Designing a minibinder against RsfS

The bacterial ribosomal silencing factor RsfS poses a problem of mixed chemistry. The site addressed here spans strands, loops and a helical stretch, with aromatic and aliphatic side chains lying among acidic ones. A binder has to cover the greasy surface without stranding the charged groups, which pay a price for losing their water.

Target sequence: MLSAARIAAEAALAKKAEDVVILDVRGLTSYADYFVLATGTSDRQVMAIADSIQEEMRKAGHRELGIEGYELGEWVLLDFGDVVAHVFDEETRRLYDIEGLWAEAPRISME

Starting binder, 67 residues: MLSLRYLVLFLGALREFGYPPPRDPEEFERLRREFEEGVERRLRSGLTPREIAYEAAREAIERVRRR

At the start, the binder's first helix lies across the target's strands, with R5 forming a salt bridge to target E68, while its third helix meets the target near L95 and Y96. Every structure and binding effect here is predicted by computer, not measured. Each candidate makes its changes to the binder that is the running best and is compared with it.

1. What's the binding verdict on V to I at position 8, A to N at 13 and E to Q at 16? No real change is predicted. In the first helix, I8 keeps valine's contacts with target F35 and H86 and adds Y31. Q16 leans more fully on target L101, which N13 only grazes. Binder P49 and R50 lose contact with target L95 and L101 respectively, perhaps offsetting the gains. The starting design remains the running best.

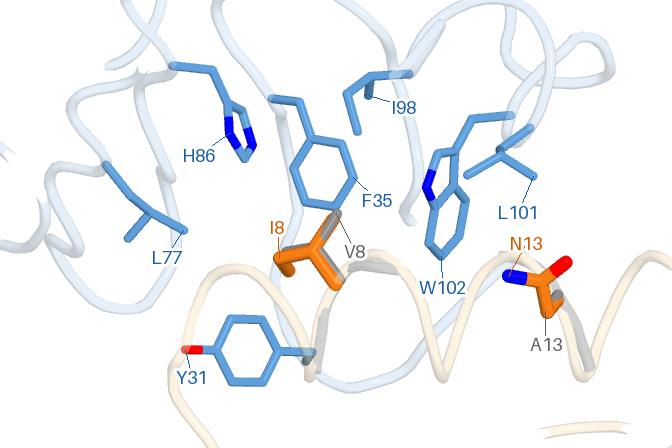
V to I at 8 and A to N at 13 near target Y31, F35, H86 and L101, with old side chains gray, new ones orange and target residues blue. In every panel, a dashed line is a polar contact in that particular model; the description keeps to bonds found in a majority of the models.

2. Should R to Q at position 15, E to L at 16 and Y to R at 54 be avoided? No, together they boost predicted binding. Q15 gives up arginine's salt bridge to target E104, but stays against L28 and W102 and hydrogen-bonds to the backbone of L101. L16 rests on that same target leucine, a plausibly better match than a charged glutamate. Position 54, in the third helix, has no lasting contact before or after. The credit cannot be divided, and all three changes are carried forward.

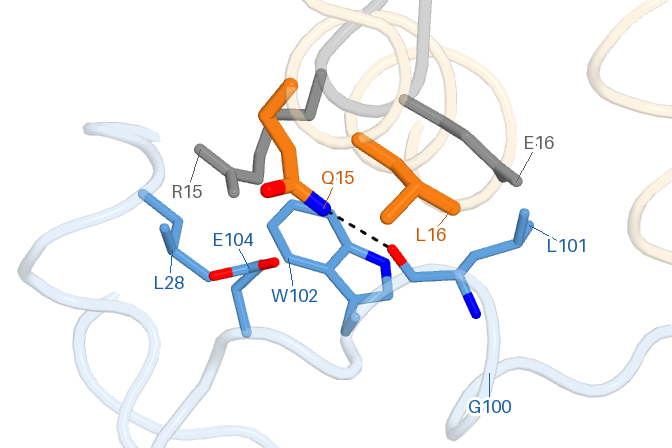
R to Q at 15 and E to L at 16 beside target L28, L101, W102 and E104.

3. Would A to P at position 53 disrupt binding? No, modelled binding looks undisturbed. The proline ring makes fuller contact with target L101 than alanine does, while binder L43 slips away from target L95 and Y96. Proline often strains helices, but may be tolerated this near the start of the third. The running best stands.

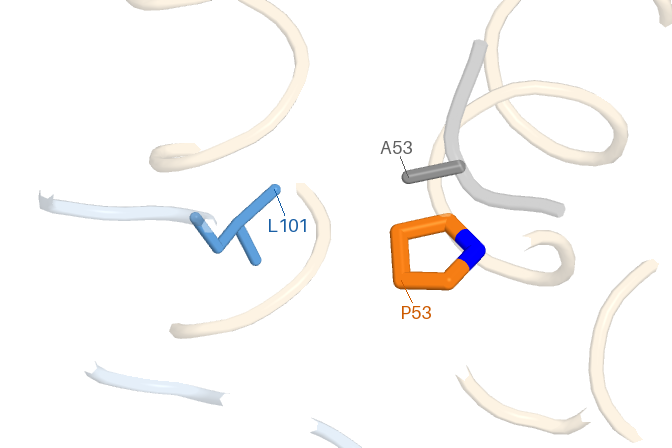
A to P at 53 beside target L101.

4. What's the binding outcome of Q to F at position 15 with L to W at 16? A large predicted reduction, with no dependable model of the complex. Phenylalanine cannot make glutamine's side-chain hydrogen bond to the backbone of target L101, and two neighboring aromatics may crowd that area. Either change could be responsible, and neither is kept.

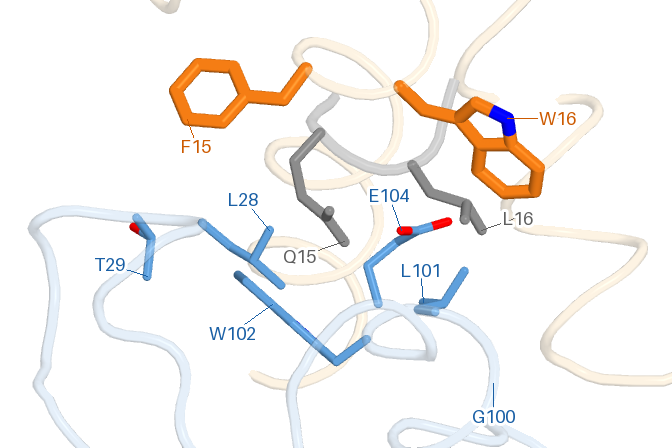
Q to F at 15 and L to W at 16, laid onto the earlier pose near target L28, L101 and W102.

5. What's the verdict on G to I at position 12, Q to R at 15 and L to R at 43? Predicted binding is far weaker, and the binder's placement becomes uncertain. G12 lies just within reach of target L101 and W102, so isoleucine may not fit. R43 puts a charge where a second-helix leucine meets target L95 and Y96. The starting design accommodates R15, making it the least likely culprit. All are dropped.

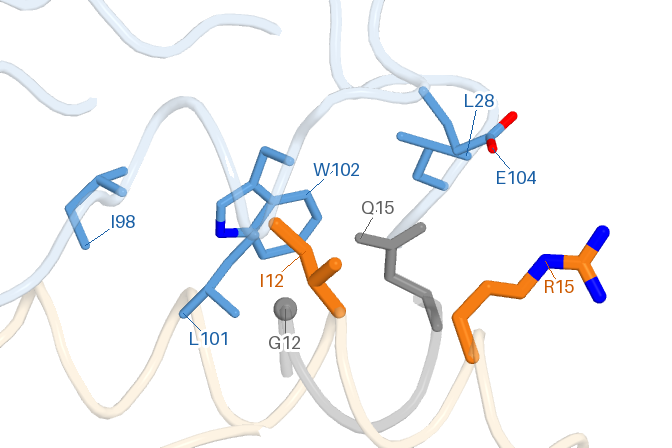
G to I at 12 and Q to R at 15, laid onto the earlier pose near target L28, L101 and W102.

6. Should L to K at position 4 and R to S at 50 be avoided? No, the pair is predicted to strengthen binding. K4 preserves leucine's contacts with target E68 and L77 and adds a salt bridge to D79, a good use of a greasy stem with a charged tip. Where R50 only brushes target G100, S50 sits against Y96 and forms a backbone-to-backbone hydrogen bond with L95. Binder R54 now pairs with target D97 and touches L101, suggesting that the third helix has resettled. This becomes the running best.

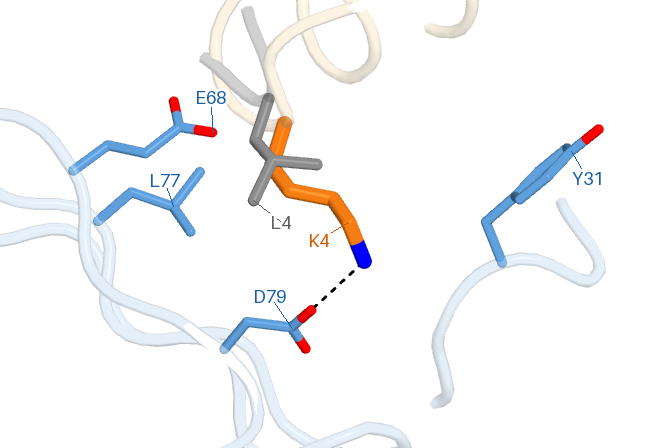
L to K at 4 among target Y31, E68, L77 and D79.

7. Would V to N at position 8 with Q to W at 15 disrupt binding? Yes, severely in the prediction, which finds no reliable arrangement. Asparagine brings a polar amide to valine's seat against target F35 and H86, while tryptophan replaces the hydrogen-bonding glutamine with a bulky ring. Either could be costly, and the running best stays.

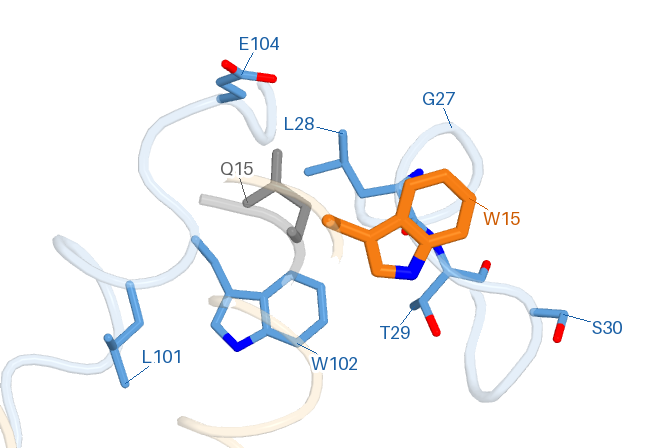
Q to W at 15, laid onto the earlier pose near target L28, T29, L101 and W102.

8. What's the outcome of A to H at position 13 with Q to I at 15? Computed binding falls steeply, leaving no trustworthy complex. Isoleucine has no polar group to offer the backbone of target L101, and histidine adds bulk where alanine just skims that residue. Their effects cannot be separated, and both are set aside.

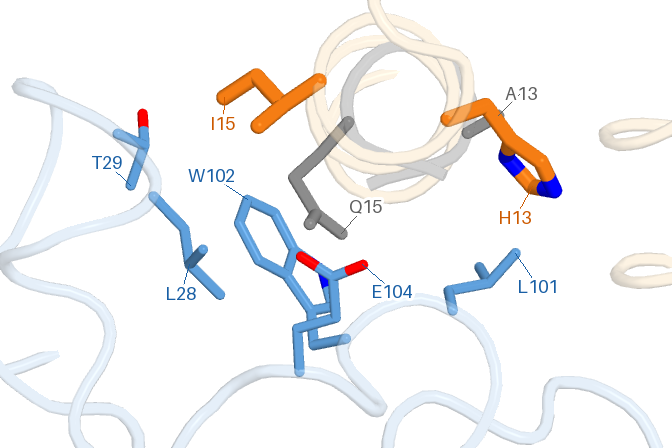
A to H at 13 and Q to I at 15, laid onto the earlier pose near target L28, L101 and W102.

9. What's the verdict on P to L at position 49? Much weaker binding is predicted. Leucine still touches target L95 and Y96 and even makes a backbone hydrogen bond to L95, so the contacts do not explain the loss. Proline's rigidity may help shape the beginning of the third helix. P49 stays.

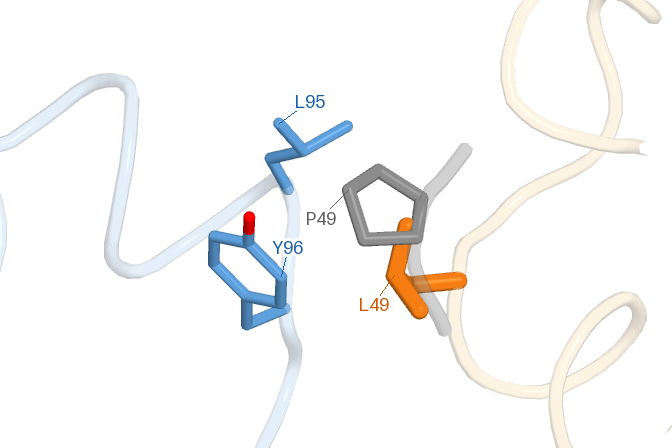
P to L at 49 against target L95 and Y96.

10. Should R to V at position 5 and P to I at 49 be avoided? Yes, predicted binding drops sharply, with no convincing bound position. R5 lies along target W75 and L77, pairs with E68 and hydrogen-bonds to the backbone of W75. Valine has neither the reach nor the charge for this. The binder also loses P49, already shown to be sensitive, so the blame is unresolved. Neither change is kept.

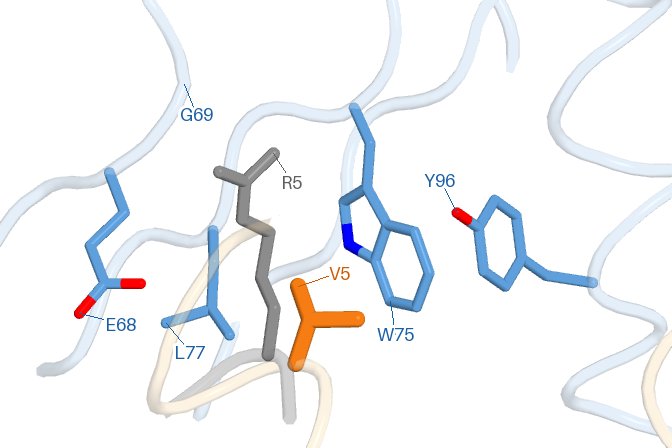
R to V at 5 near target E68, W75, L77 and Y96.

11. Would L to F at position 11 with T to E at 48 disrupt binding? Yes, modelled binding weakens. F11 meets the same target residues as leucine, Y31 and W102. In the loop before the third helix, E48 keeps contact with target L95 and adds a salt bridge to R94. Binder K4 loses some contact with target E68, but the contacts give no clear cause. A new salt bridge does not guarantee a gain, and the running best holds.

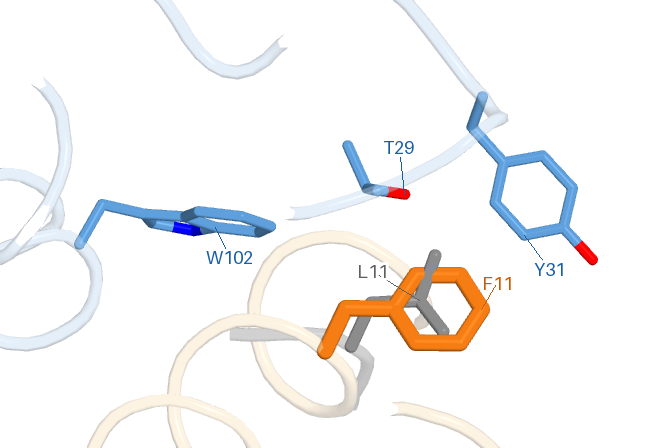
L to F at 11 beside target T29, Y31 and W102.

12. What's the outcome of V to T at position 8? A predicted improvement, from this change alone. T8 retains the contacts with target F35 and H86 and the backbone hydrogen bond to W102, and adds contact with I98. Threonine keeps valine's small, branched shape while offering a hydroxyl, which may suit a pocket whose aromatic walls carry polar groups. It is carried forward.

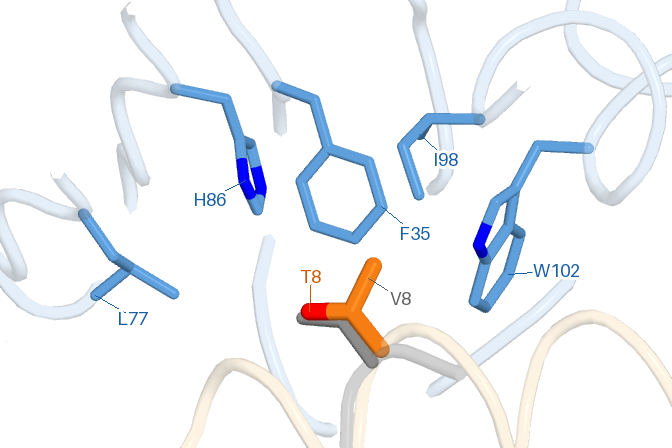
V to T at 8 among target F35, H86, I98 and W102.

13. What's the verdict on P to R at position 25, R to A at 33 and S to A at 50? Binding is predicted to be far weaker. A50 reproduces serine's contacts with target L95 and Y96, and positions 25 and 33, in the second helix, stay clear of the target. The contacts offer no explanation, though the binder's own fold might suffer. All are discarded.

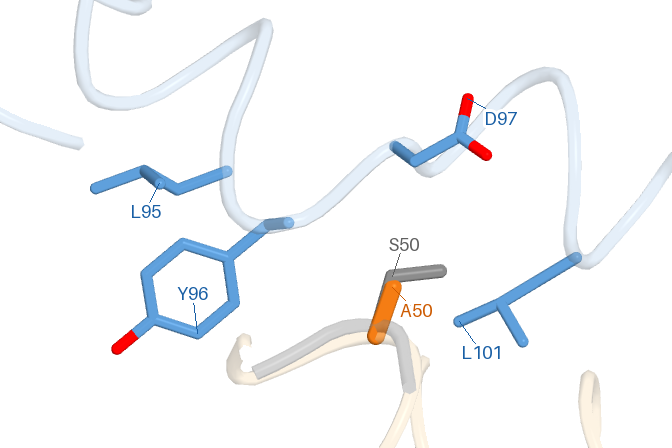
S to A at 50 near target L95, Y96, D97 and L101.

14. Should S to T at position 3 and E to Y at 34 be avoided? No, they raise computed binding. Just ahead of the first helix, T3 presses against target E68, which serine scarcely reaches, perhaps thanks to its extra methyl group. Position 34, in the second helix, has no persistent target contact either way, though an indirect contribution is possible. Both enter the running best.

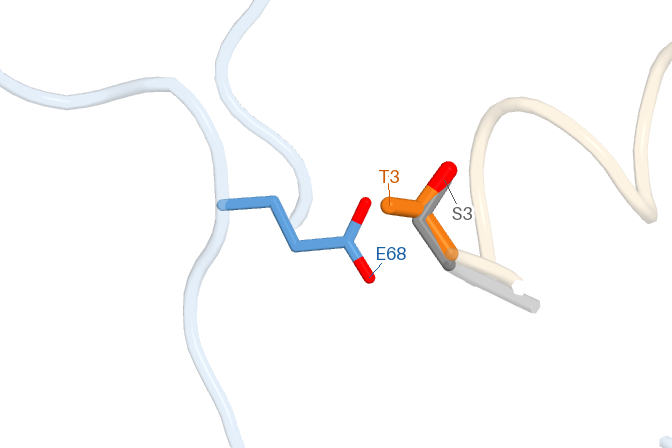
S to T at 3 beside target E68.

15. Would T to H at position 8 with P to L at 49 disrupt binding? Yes, the predicted loss is large and the docking uncertain. In the running best, T8 also hydrogen-bonds to target Y31, and a histidine ring may be too big for its pocket. Since L49 fares badly alone, this says little about H8. Neither is adopted.

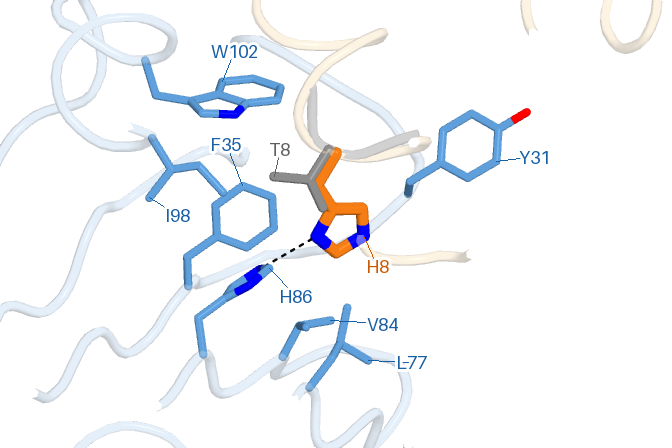
T to H at 8 among target Y31, F35, H86, I98 and W102.

16. What's the outcome of L to K at position 9 with Q to F at 15? A steep predicted reduction, with no credible complex. Lysine puts a charge where leucine nestles against target W75 and Y96, and phenylalanine again removes the amide that bonds to the target's backbone. Both are plausible causes, and the running best is unchanged.

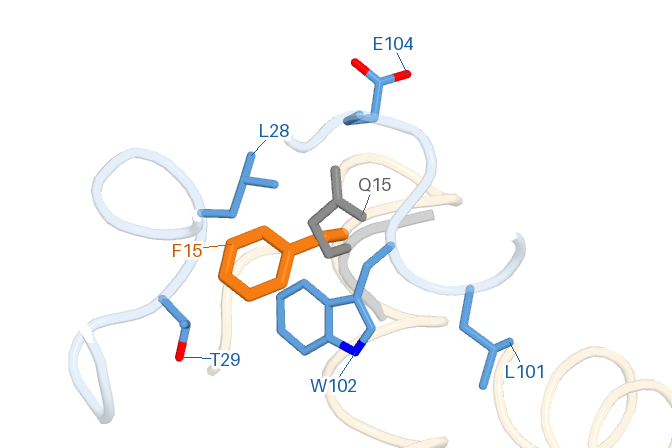
Q to F at 15, laid onto the earlier pose near target L28, L101, W102 and E104.

17. What's the verdict on L to I at position 16 with S to F at 50? The prediction shows no meaningful shift. I16 covers target L101 as leucine does. F50 keeps serine's contacts and spreads onto target D97, G100 and L101, but the links from binder R54 to target D97 and binder T8 to target Y31 disappear. Added surface may be balancing lost polar bonds. The running best stays.

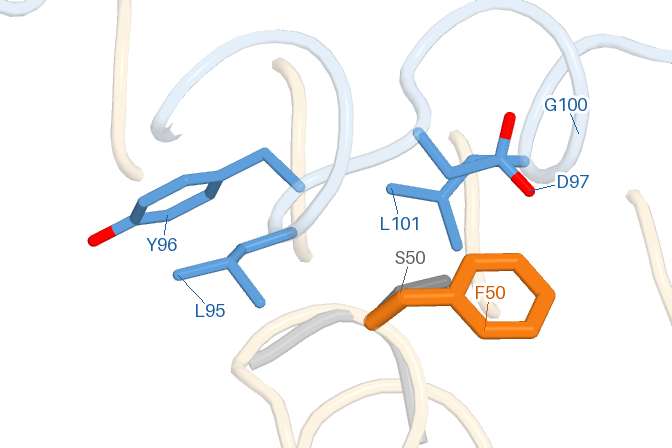
S to F at 50 near target L95, Y96, D97, G100 and L101.

18. Should R to E at position 5 and T to F at 8 be avoided? Yes, predicted binding drops heavily, and no placement is reliable. E5 would face target E68 with a like charge in place of a salt bridge, while F8 probably overfills the space beside target F35, H86 and I98. Neither is tested alone, and neither is kept.

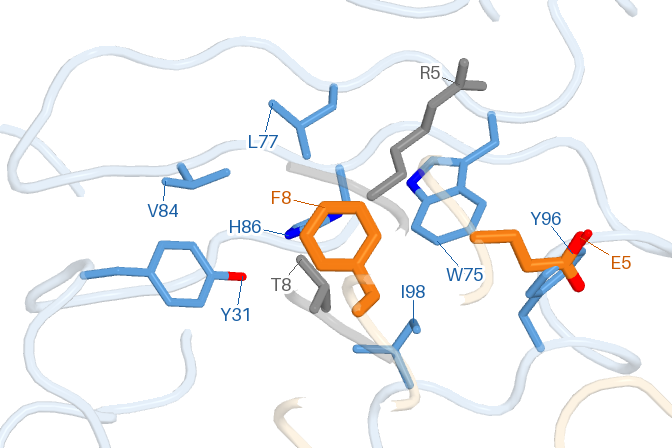
R to E at 5 and T to F at 8, laid onto the earlier pose near target Y31, W75, H86 and I98.

The best design overall is candidate 14, which also carries the changes from candidates 2, 6 and 12. It is predicted to bind far better than the start, and its interface is modelled with confidence.

Final binder: MLTKRYLTLFLGALQLFGYPPPRDPEEFERLRRYFEEGVERRLRSGLTPSEIAREAAREAIERVRRR

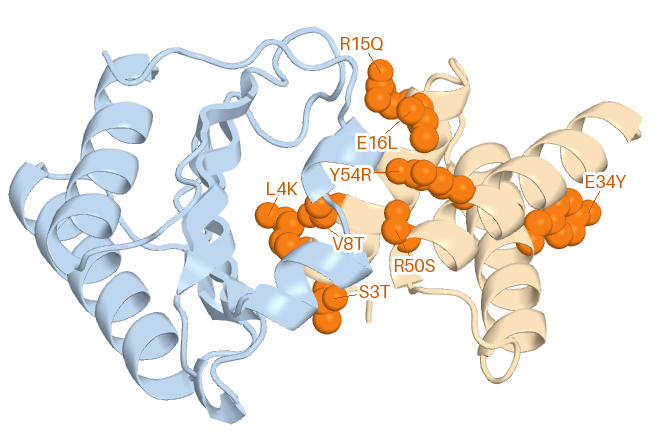
The whole final complex, with the target pale blue, the binder pale orange and the side chains that differ from the start as orange spheres.

What does RsfS want from a binder? The predictions favor positive side chains facing its acids: binder K4 for target D79, R5 for E68 and R54 for D97. Along the first helix, they favor a small, branched residue at position 8, with threonine the best tried, and leucines at 9 and 11 against the target's aromatics. Glutamine at 15 supplies a hydrogen bond to the backbone of target L101, while leucine or isoleucine at 16 covers its side chain. At the edges, binder T3 meets target E68, and binder T48, P49 and S50 hold target L95 and Y96. Position 50 has room for phenylalanine, with no evident gain.

The predictions argue most directly against trading P49 for leucine. They also discourage replacing R5, placing rings at 8, adding bulk at 12, introducing charge at 9 and using large hydrophobic residues at 15, although those warnings all come from combined changes.